How can an antibody grip a surface where oily side chains lie among charged groups and exposed backbone? That is the problem posed by the strands and loops of this site on a Streptomyces subtilisin inhibitor domain-containing protein. All structures and binding effects here are computed, not measured.

Target sequence: MKKVAHLALAALTTVSLVGLASPSADAATKWYCSGNLTKRCISHSGAKVTVKFSNTTSKSAKGQFGVTCAGPDGQDAKVLKDGTIPGYDTFSKSYTCPKGFRDHATGWQMSNGKVYRTPELKF

Starting antibody Fv: VH: QITLKESGPTLVKPTQTLTLTCTVSGFSLTKHDVNWIRQPPGKALEWLGVIFARGKKDYNAAFMSRLTITKDNSKNQVVLTMNNMDPVDTATYYCARTTRIGSSAYIDYWGQGTLVTVSS VL: DIQMTQSPSSLSASVGDRVTITCKASQDIVFFLAWYQQKPGKAPKLLIYDATSRYTGVPDRFSGSGYGTDFTFTISSLQPEDIATYFCQQYLLKPLTFGQGTKLEIK

Folding the sequences together gives this model.
């Protein structure tokens, strides 16, 4: 049902300050994204990396979803979810790259024996 | 078009220092890491170390006391120096390039290798 | 250090056969595993990276599978030119470590 998505309640005709609850205090998060059937995005704040995997189809996406941090000490790979993203749903999770693994990071999805990636994030 | 070629002595006496040169073509040493790997006869390959594109080095702890890896970016050369050679160091020595997809870094091209025999 | 145990150490098969080689890691390496082919007198050649991805130009008969600690390399229909030694390699943690290799021969 898409009617709920159209609850734009564009009728924000009242000078409501509801918007004050969220946005003006936050620095804009810059996301780097790739992919179509599963849109794969990565961002960071300091050493904290956030990945976001959005299923753009009606079919469930089963697999492992994770992040790899890389730096002078090698690679540090973490599985963040082993399971399913329902159709039209999103999985997002953060991981703080350990010291020694903070040159770059990449989110990844392993499904049906294939690895799909976000763009590489350089710190 | 991407090539790596090892050169140096094929016979070394015990206690001597081995120096091998890896000459690369078709890529820049400023953009790719180069590994040294050896294979003793009848045994598994052993990773010796790497020199990164930016010049940092990393060595296998088992060899680090007698191992030095250097490079000259303008000459397309990576040099392995291994001190105090012993007959157990007899092996085929390879240099090999690292490439990266995302944060997954793996070896994609190898040299042909050079056999180094250590005997008196 | 992560030990890579490869089996079998040698294998004899006929043209057209399905060939399977296994590699076991002593600890979880996720998918950070490569398979190489080395023909006598030649440089090793990368076939599979990230456990399952065929490298550019590698024929479809070569495949890899597995995740975690147990990995399999398969040649779906053996060809005469596939005579070589095959070895796996983990690249999750230093030092990089290799299987001891499988020598493949044609009957």
């Amino acid at each position: 049902m898409k009617k709920v998505a159209h609850l734009a309640l564009a009728a924000l005709t009242t000078v409501s300050l509801v918007g004050l609850a969220s946005p003006s205090a936050d620095a804009a998060t810059k996301w780097y994204c790739s992919g179509n059937l599963t849109k794969r995005c990565i961002s960071h704040s300091g050493a904290k990396v956030t990945v976001k995997f959005s299923n753009t189809t009606s079919k469930s996406a089963k697999g492992q979803f994770g992040v790899t941090c890389a730096g002078p000490d090698g690679q540090d790979a973490k599985v963040l979810k082993d399971g399913t993203i329902p159709g039209y749903d999103t999985f997002s999770k953060s991981y703080t790259c350990p010291k020694g693994f903070r040159d770059h990071a990449t989110g990844w999805q392993m499904s049906n024996g294939k690895v799909y990636r976000t763009p590489e994030l350089k710190f | 078009q991407i090539t790596l070629k090892e050169s140096g002595p094929t016979l070394v006496k015990p206690t001597q220092t081995l120096t091998l040169t890896c000459t690369v073509s078709g890529f820049s040493l400023t953009k790719h890491d180069v590994n040294w790997i050896r294979q003793p006869p009848g045994k598994a390959l052993e990773w010796l170390g790497v020199i990164f594109a930016r010049g940092k080095k990393d060595y296998n702890a088992a060899f680090m006391s007698r191992l030095t890896i250097t490079k000259d970016n303008s000459k397309n050369q990576v040099v392995l120096t291994m001190n105090n050679m012993d007959p157990v160091d007899t092996a085929t020595y390879y240099c090999a390039r690292t490439t990266r997809i995302g944060s997954s870094a793996y070896i994609d091209y190898w040299g042909q290798g050079t056999l180094v025999t250590v005997s008196s | 250090d992560i030990q890579m145990t490869q089996s079998p150490s040698s294998l004899s098969a006929s043209v057209g056969d399905r060939v399977t080689i296994t590699c076991k890691a002593s600890q979880d390496i996720v998918f950070f595993l490569a398979w190489y082919q080395q023909k006598p007198g030649k440089a090793p050649k990368l076939l599979i990276y990230d456990a399952t991805s065929r490298y550019t130009g590698v024929p479809d008969r070569f495949s890899g599978s597995g995740y975690g600690t147990d990995f399999t390399f398969t040649i779906s229909s053996l060809q005469p030119e596939d005579i070589a030694t095959y070895f796996c390699q983990q690249y999750l943690l230093k030092p990089l470590t290799f299987g001891q290799g499988t020598k493949l021969e044609i009957k």

Numbering runs sequentially along each chain. Each mutant is built from, and compared with, the best design so far, called the incumbent.

Heavy-chain G102 grazes target H104, T106 and E120, while light-chain T52 hydrogen-bonds to the target's G113 backbone. Would G102H with T52S bind better or worse than the starting design?

Better, by prediction, and both swaps are kept. H102 rests against target R117 and uses its backbone to hydrogen-bond with T106 and E120. Heavy-chain S103 gains a backbone bond to target E120, while light-chain S52 only brushes G113. The added heavy-chain contacts probably explain the gain, though neither swap is tested alone.

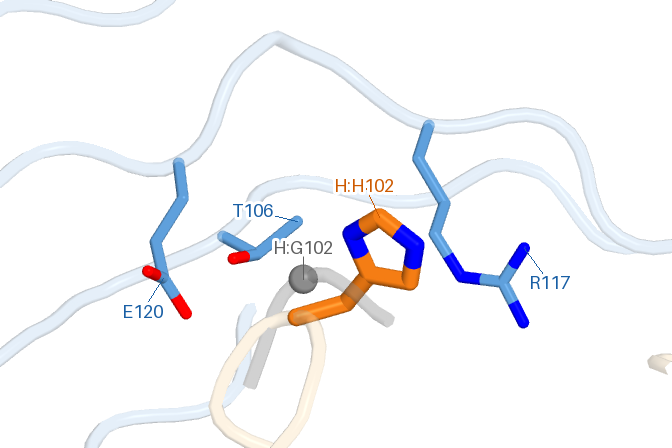
Heavy-chain G102H, with the old residue gray, the new one orange and target T106, R117 and E120 blue. In every panel, a dashed line is a polar contact in that particular model; some don't hold up in repeat predictions, and the text doesn't count them.

Heavy-chain F52 lies against target P72, D73 and G74, and light-chain F31 against target W108, M110 and V115. What is the effect of F52Y with F31E?

Very unfavourable: predicted binding suffers badly. The mutant cannot be placed reliably, so its contacts are unknown. Putting a charge against a hydrophobic patch is a plausible cause, but the tyrosine may contribute.

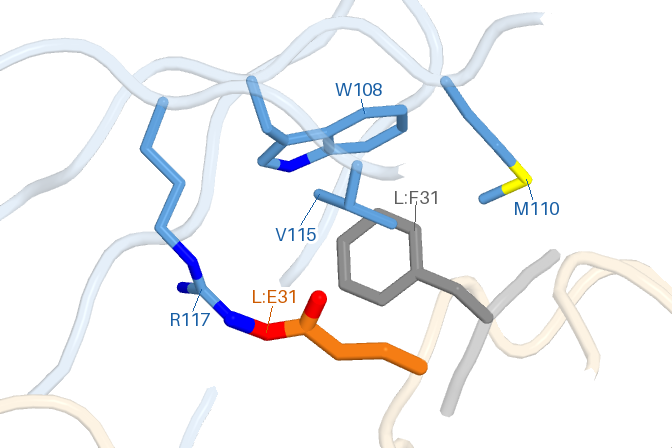
Light-chain F31E with target W108, M110, V115 and R117.

Heavy-chain A53 skims target P72, and heavy-chain K56 leans on target D73. Does A53D with K56L bind less well than the incumbent?

Yes, less well in the model. Neither new residue keeps a stable contact, and heavy-chain R54, R100 and H102 each lose an interaction. Adding an acid while removing a base probably suits the acidic surroundings of target D73 and D103 poorly.

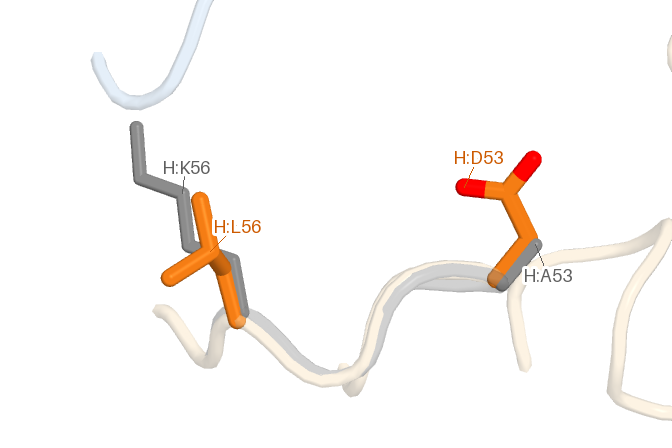
Heavy-chain K56L and A53D, with the old binder overlaid on the new pose and no target residue near enough to draw.

Heavy-chain S103 nestles against target T68, H104 and A105 and hydrogen-bonds with A105, T106 and E120. Light-chain V30 touches target W108. Would S103T with V30S bind more tightly or more loosely?

Far more loosely, the prediction says. T103 merely touches target T106, while S30 and light-chain Y67 hydrogen-bond to target Q64. Threonine's extra methyl may disrupt the serine's close-fitting polar network, although the lost valine packing could also matter.

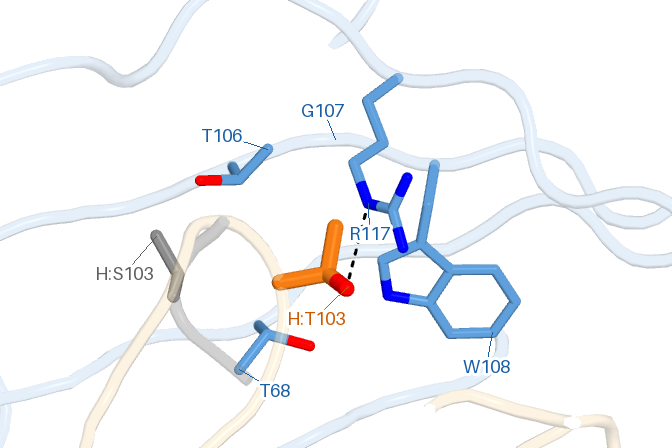
Heavy-chain S103T, with the old binder overlaid on the new pose, beside target T68, T106, W108 and R117.

Light-chain F32 sits against target Q75 and A77. Would F32Y bind better or worse?

Worse, as modelled. Y32 packs against target T68 and Q75 and hydrogen-bonds to T68, but heavy-chain F52, R54 and S103 each lose some packing. Accommodating the hydroxyl seems to cost more elsewhere than its bond repays.

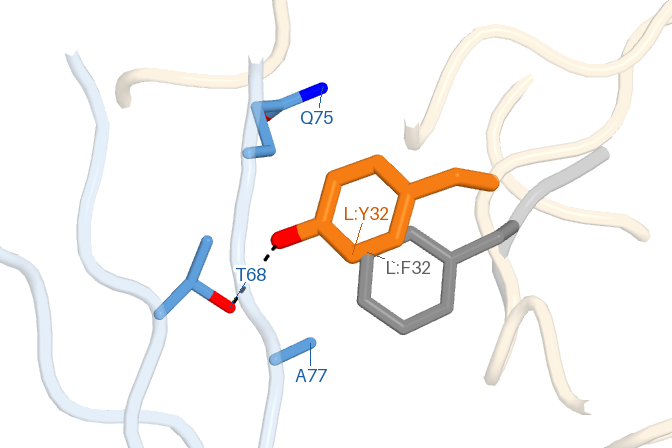
Light-chain F32Y with target T68, Q75 and A77.

Light-chain F31 covers target W108, M110 and V115. How does F31I affect binding?

Predicted binding suffers greatly. I31 still reaches target W108 and V115 but misses M110. Hydrophobicity alone appears insufficient, perhaps because a flat ring covers this patch better than a smaller, branched side chain.

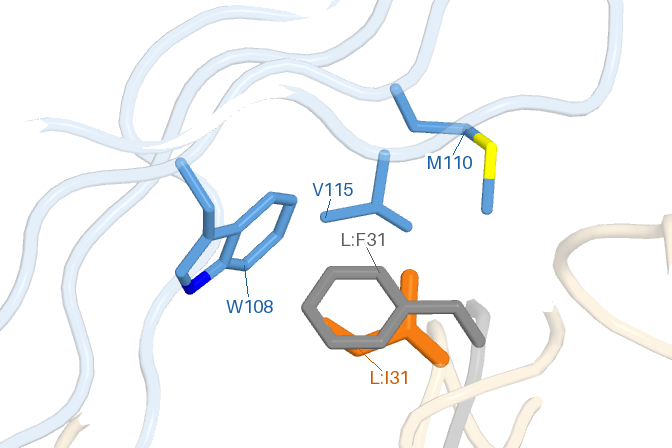
Light-chain F31I with target W108, M110 and V115.

Heavy-chain R100 hydrogen-bonds to the target's G71 backbone. Does R100S weaken binding?

Yes, the mutant is expected to bind less well. S100 makes no lasting contact, and heavy-chain H102 loses its hold on target T106 and R117. Serine is probably too short to reach the target and steady this loop.

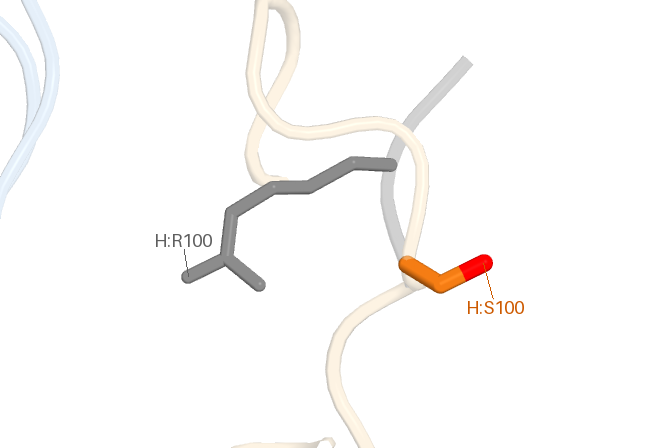
Heavy-chain R100S, with the old binder overlaid on the new pose and no target residue near enough to draw.

Heavy-chain R100Y replaces that same arginine, with its bond to target G71. Is the grip tighter or looser?

Tighter, by computation, and this mutant becomes the incumbent. Y100 lies against target A70 and G74, and heavy-chain H102 adds packing with target T106. Such small target residues likely leave room for a ring, whose broad contact outweighs the lost hydrogen bond.

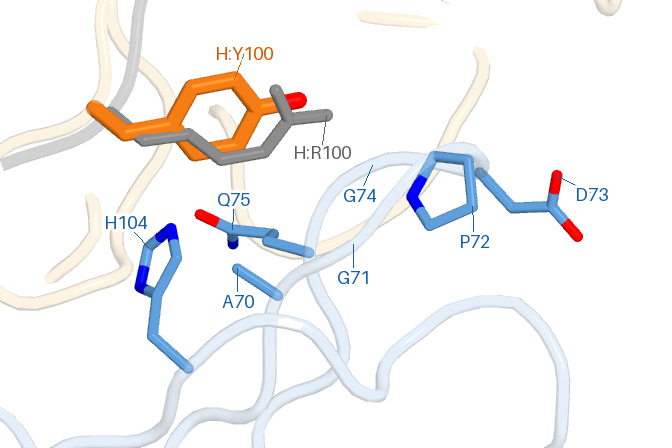
Heavy-chain R100Y with target A70 through Q75 and H104.

Heavy-chain F52 contacts target P72, D73 and G74, while heavy-chain R54 touches P72 and forms a salt bridge with target D103. Would F52W with R54T fare better or worse?

Worse, according to the model. W52 retains target D73 and G74 but loses P72, while T54 touches P72 and hydrogen-bonds to D73. Further hydrogen bonds appear nearby, yet they apparently cannot offset the missing salt bridge, the altered ring packing, or both.

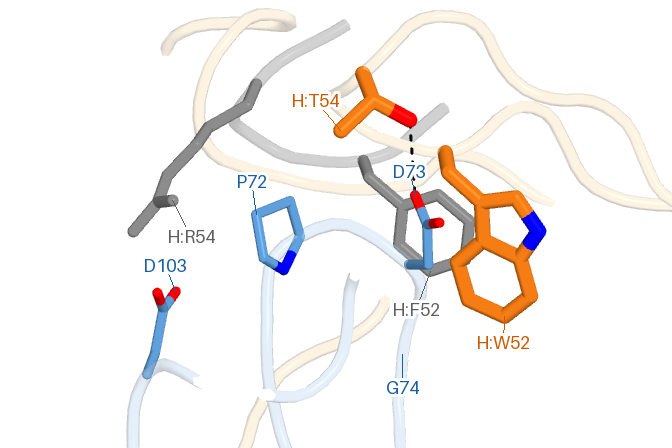
Heavy-chain F52W and R54T with target P72, D73, G74 and D103.

Heavy-chain H102 packs against target T106 and R117, with a backbone bond to T106. Light-chain D50 forms a salt bridge with that same R117. What does H102Q with D50W do?

It sharply reduces predicted binding. Q102 offers only a backbone bond to target E120, and W50 rests on target V115 and R117. Losing both the opposite charge and the histidine beside R117 is the likely cost, though the two effects cannot be separated here.

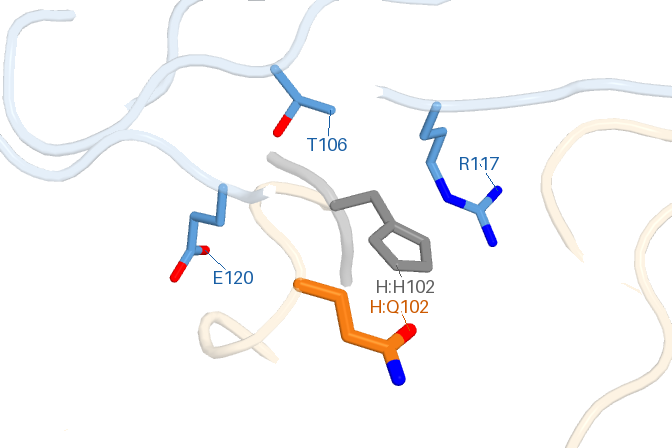
Heavy-chain H102Q with target T106, R117 and E120.

Heavy-chain F52 spans the target loop from P72 to G74. Does F52K bind less well?

Yes, far less well in the prediction. K52 hydrogen-bonds to the target's D73 backbone, but the ring's packing is gone, as is that of heavy-chain A105 against target Q75. Despite the nearby acid, this position seems to need a flat surface more than a positive charge.

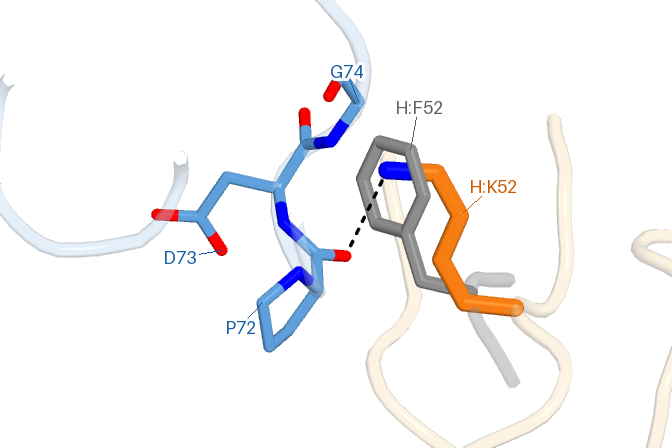
Heavy-chain F52K with target P72, D73 and G74.

Light-chain D50 pairs with target R117. Would D50N alone hold the target more tightly or more loosely?

Much more loosely, as computed, and no dependable arrangement of the complex emerges. Asparagine keeps roughly the shape of aspartate without its charge, which suggests that the salt bridge is an anchor.

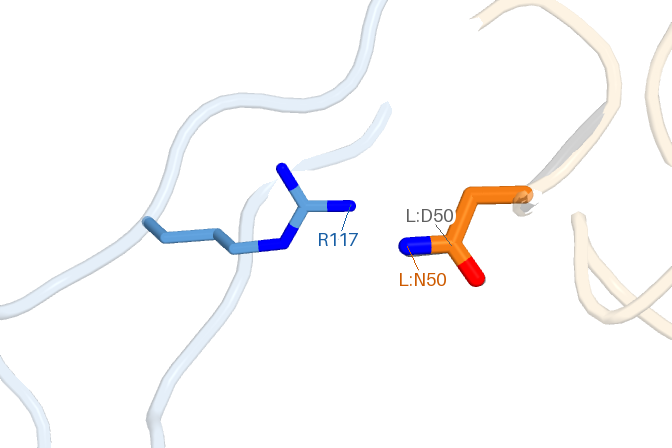
Light-chain D50N, overlaid on the earlier design's pose, with target R117.

Neither heavy-chain A53 nor light-chain A51 consistently touches the target in the incumbent. Would A53R with A51M bind better or worse?

Better, the model predicts, and both swaps are carried forward. R53 lies against target P72 and takes over the D103 salt bridge from heavy-chain R54, while M51 meets target M110. The longer side chains plausibly fill unused space, though neither can be credited alone.

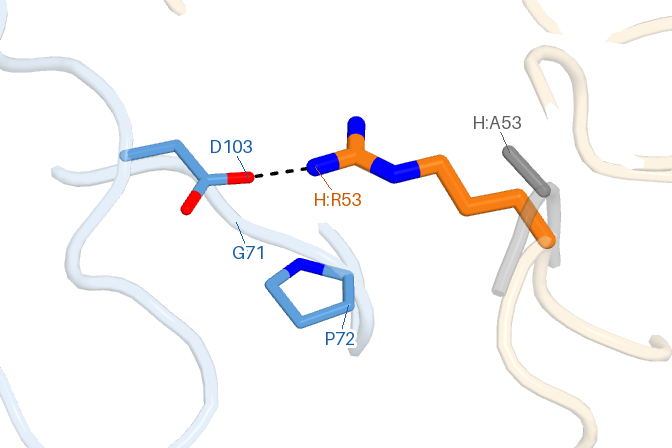
Heavy-chain A53R with target G71, P72 and D103.

Heavy-chain R53 now engages target P72 and D103, and light-chain F31 still covers target W108, M110 and V115. What is the effect of R53F with F31I?

Strongly unfavourable for predicted binding. F53 touches target G71 and P72, and heavy-chain R54 resumes the D103 salt bridge. I31 keeps the ring's partners this time, so losing M110 cannot be the general explanation. Since F31I is very costly alone, a poorer fit there probably contributes, as may hydrogen bonds lost by heavy-chain S103 and light-chain D28.

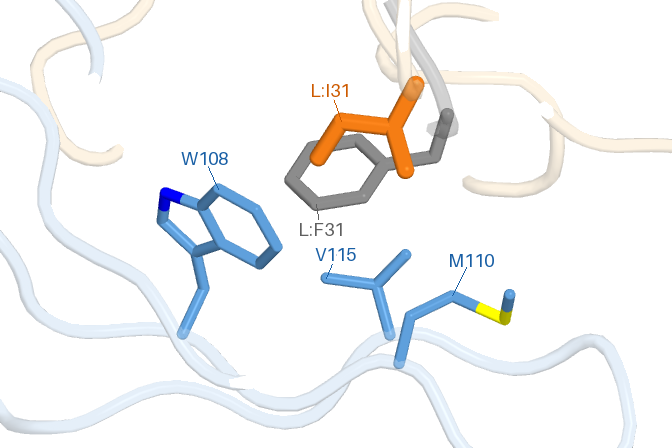
Light-chain F31I with target W108, M110 and V115.

The best design of the series carries heavy-chain A53R, R100Y and G102H with light-chain A51M and T52S, and is predicted to bind far better than the start.

Its sequence: VH: QITLKESGPTLVKPTQTLTLTCTVSGFSLTKHDVNWIRQPPGKALEWLGVIFRRGKKDYNAAFMSRLTITKDNSKNQVVLTMNNMDPVDTATYYCARTTYIHSSAYIDYWGQGTLVTVSS VL: DIQMTQSPSSLSASVGDRVTITCKASQDIVFFLAWYQQKPGKAPKLLIYDMSSRYTGVPDRFSGSGYGTDFTFTISSLQPEDIATYFCQQYLLKPLTFGQGTKLEIK

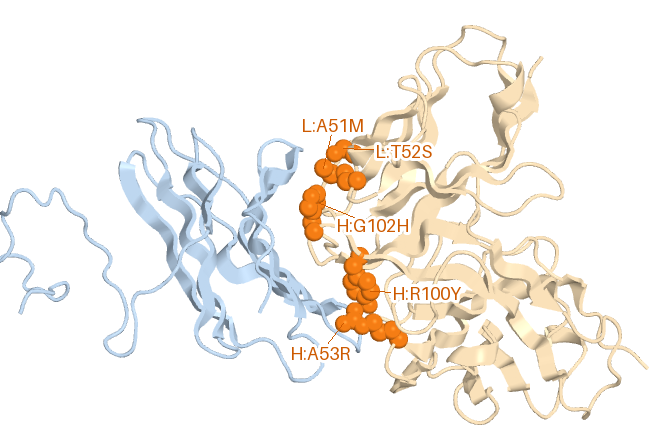
The final complex, with the target pale blue, the binder pale orange and side chains that differ from the start as orange spheres.

For this target, the predictions favour aromatic rings in specific places: light-chain F31 on the target's W108, M110 and V115 patch, heavy-chain F52 on the loop around D73 and G74, and heavy-chain Y100 over A70 and G74. They also favour matched charges, most clearly light-chain D50 opposite target R117, along with heavy-chain R53 and K56 facing target D103 and D73. Evidence for those bases comes only from paired swaps, as it does for histidine at heavy-chain 102, a small hydrogen-bonding serine at heavy-chain 103, and hydrophobic side chains at light-chain 30 and 51.

The predictions argue against neutralising light-chain D50, giving up the rings of light-chain F31 or heavy-chain F52, shrinking heavy-chain 100 to serine, or adding a hydroxyl to light-chain F32. At this site, a new hydrogen bond seldom appears to repay lost packing or a lost salt bridge.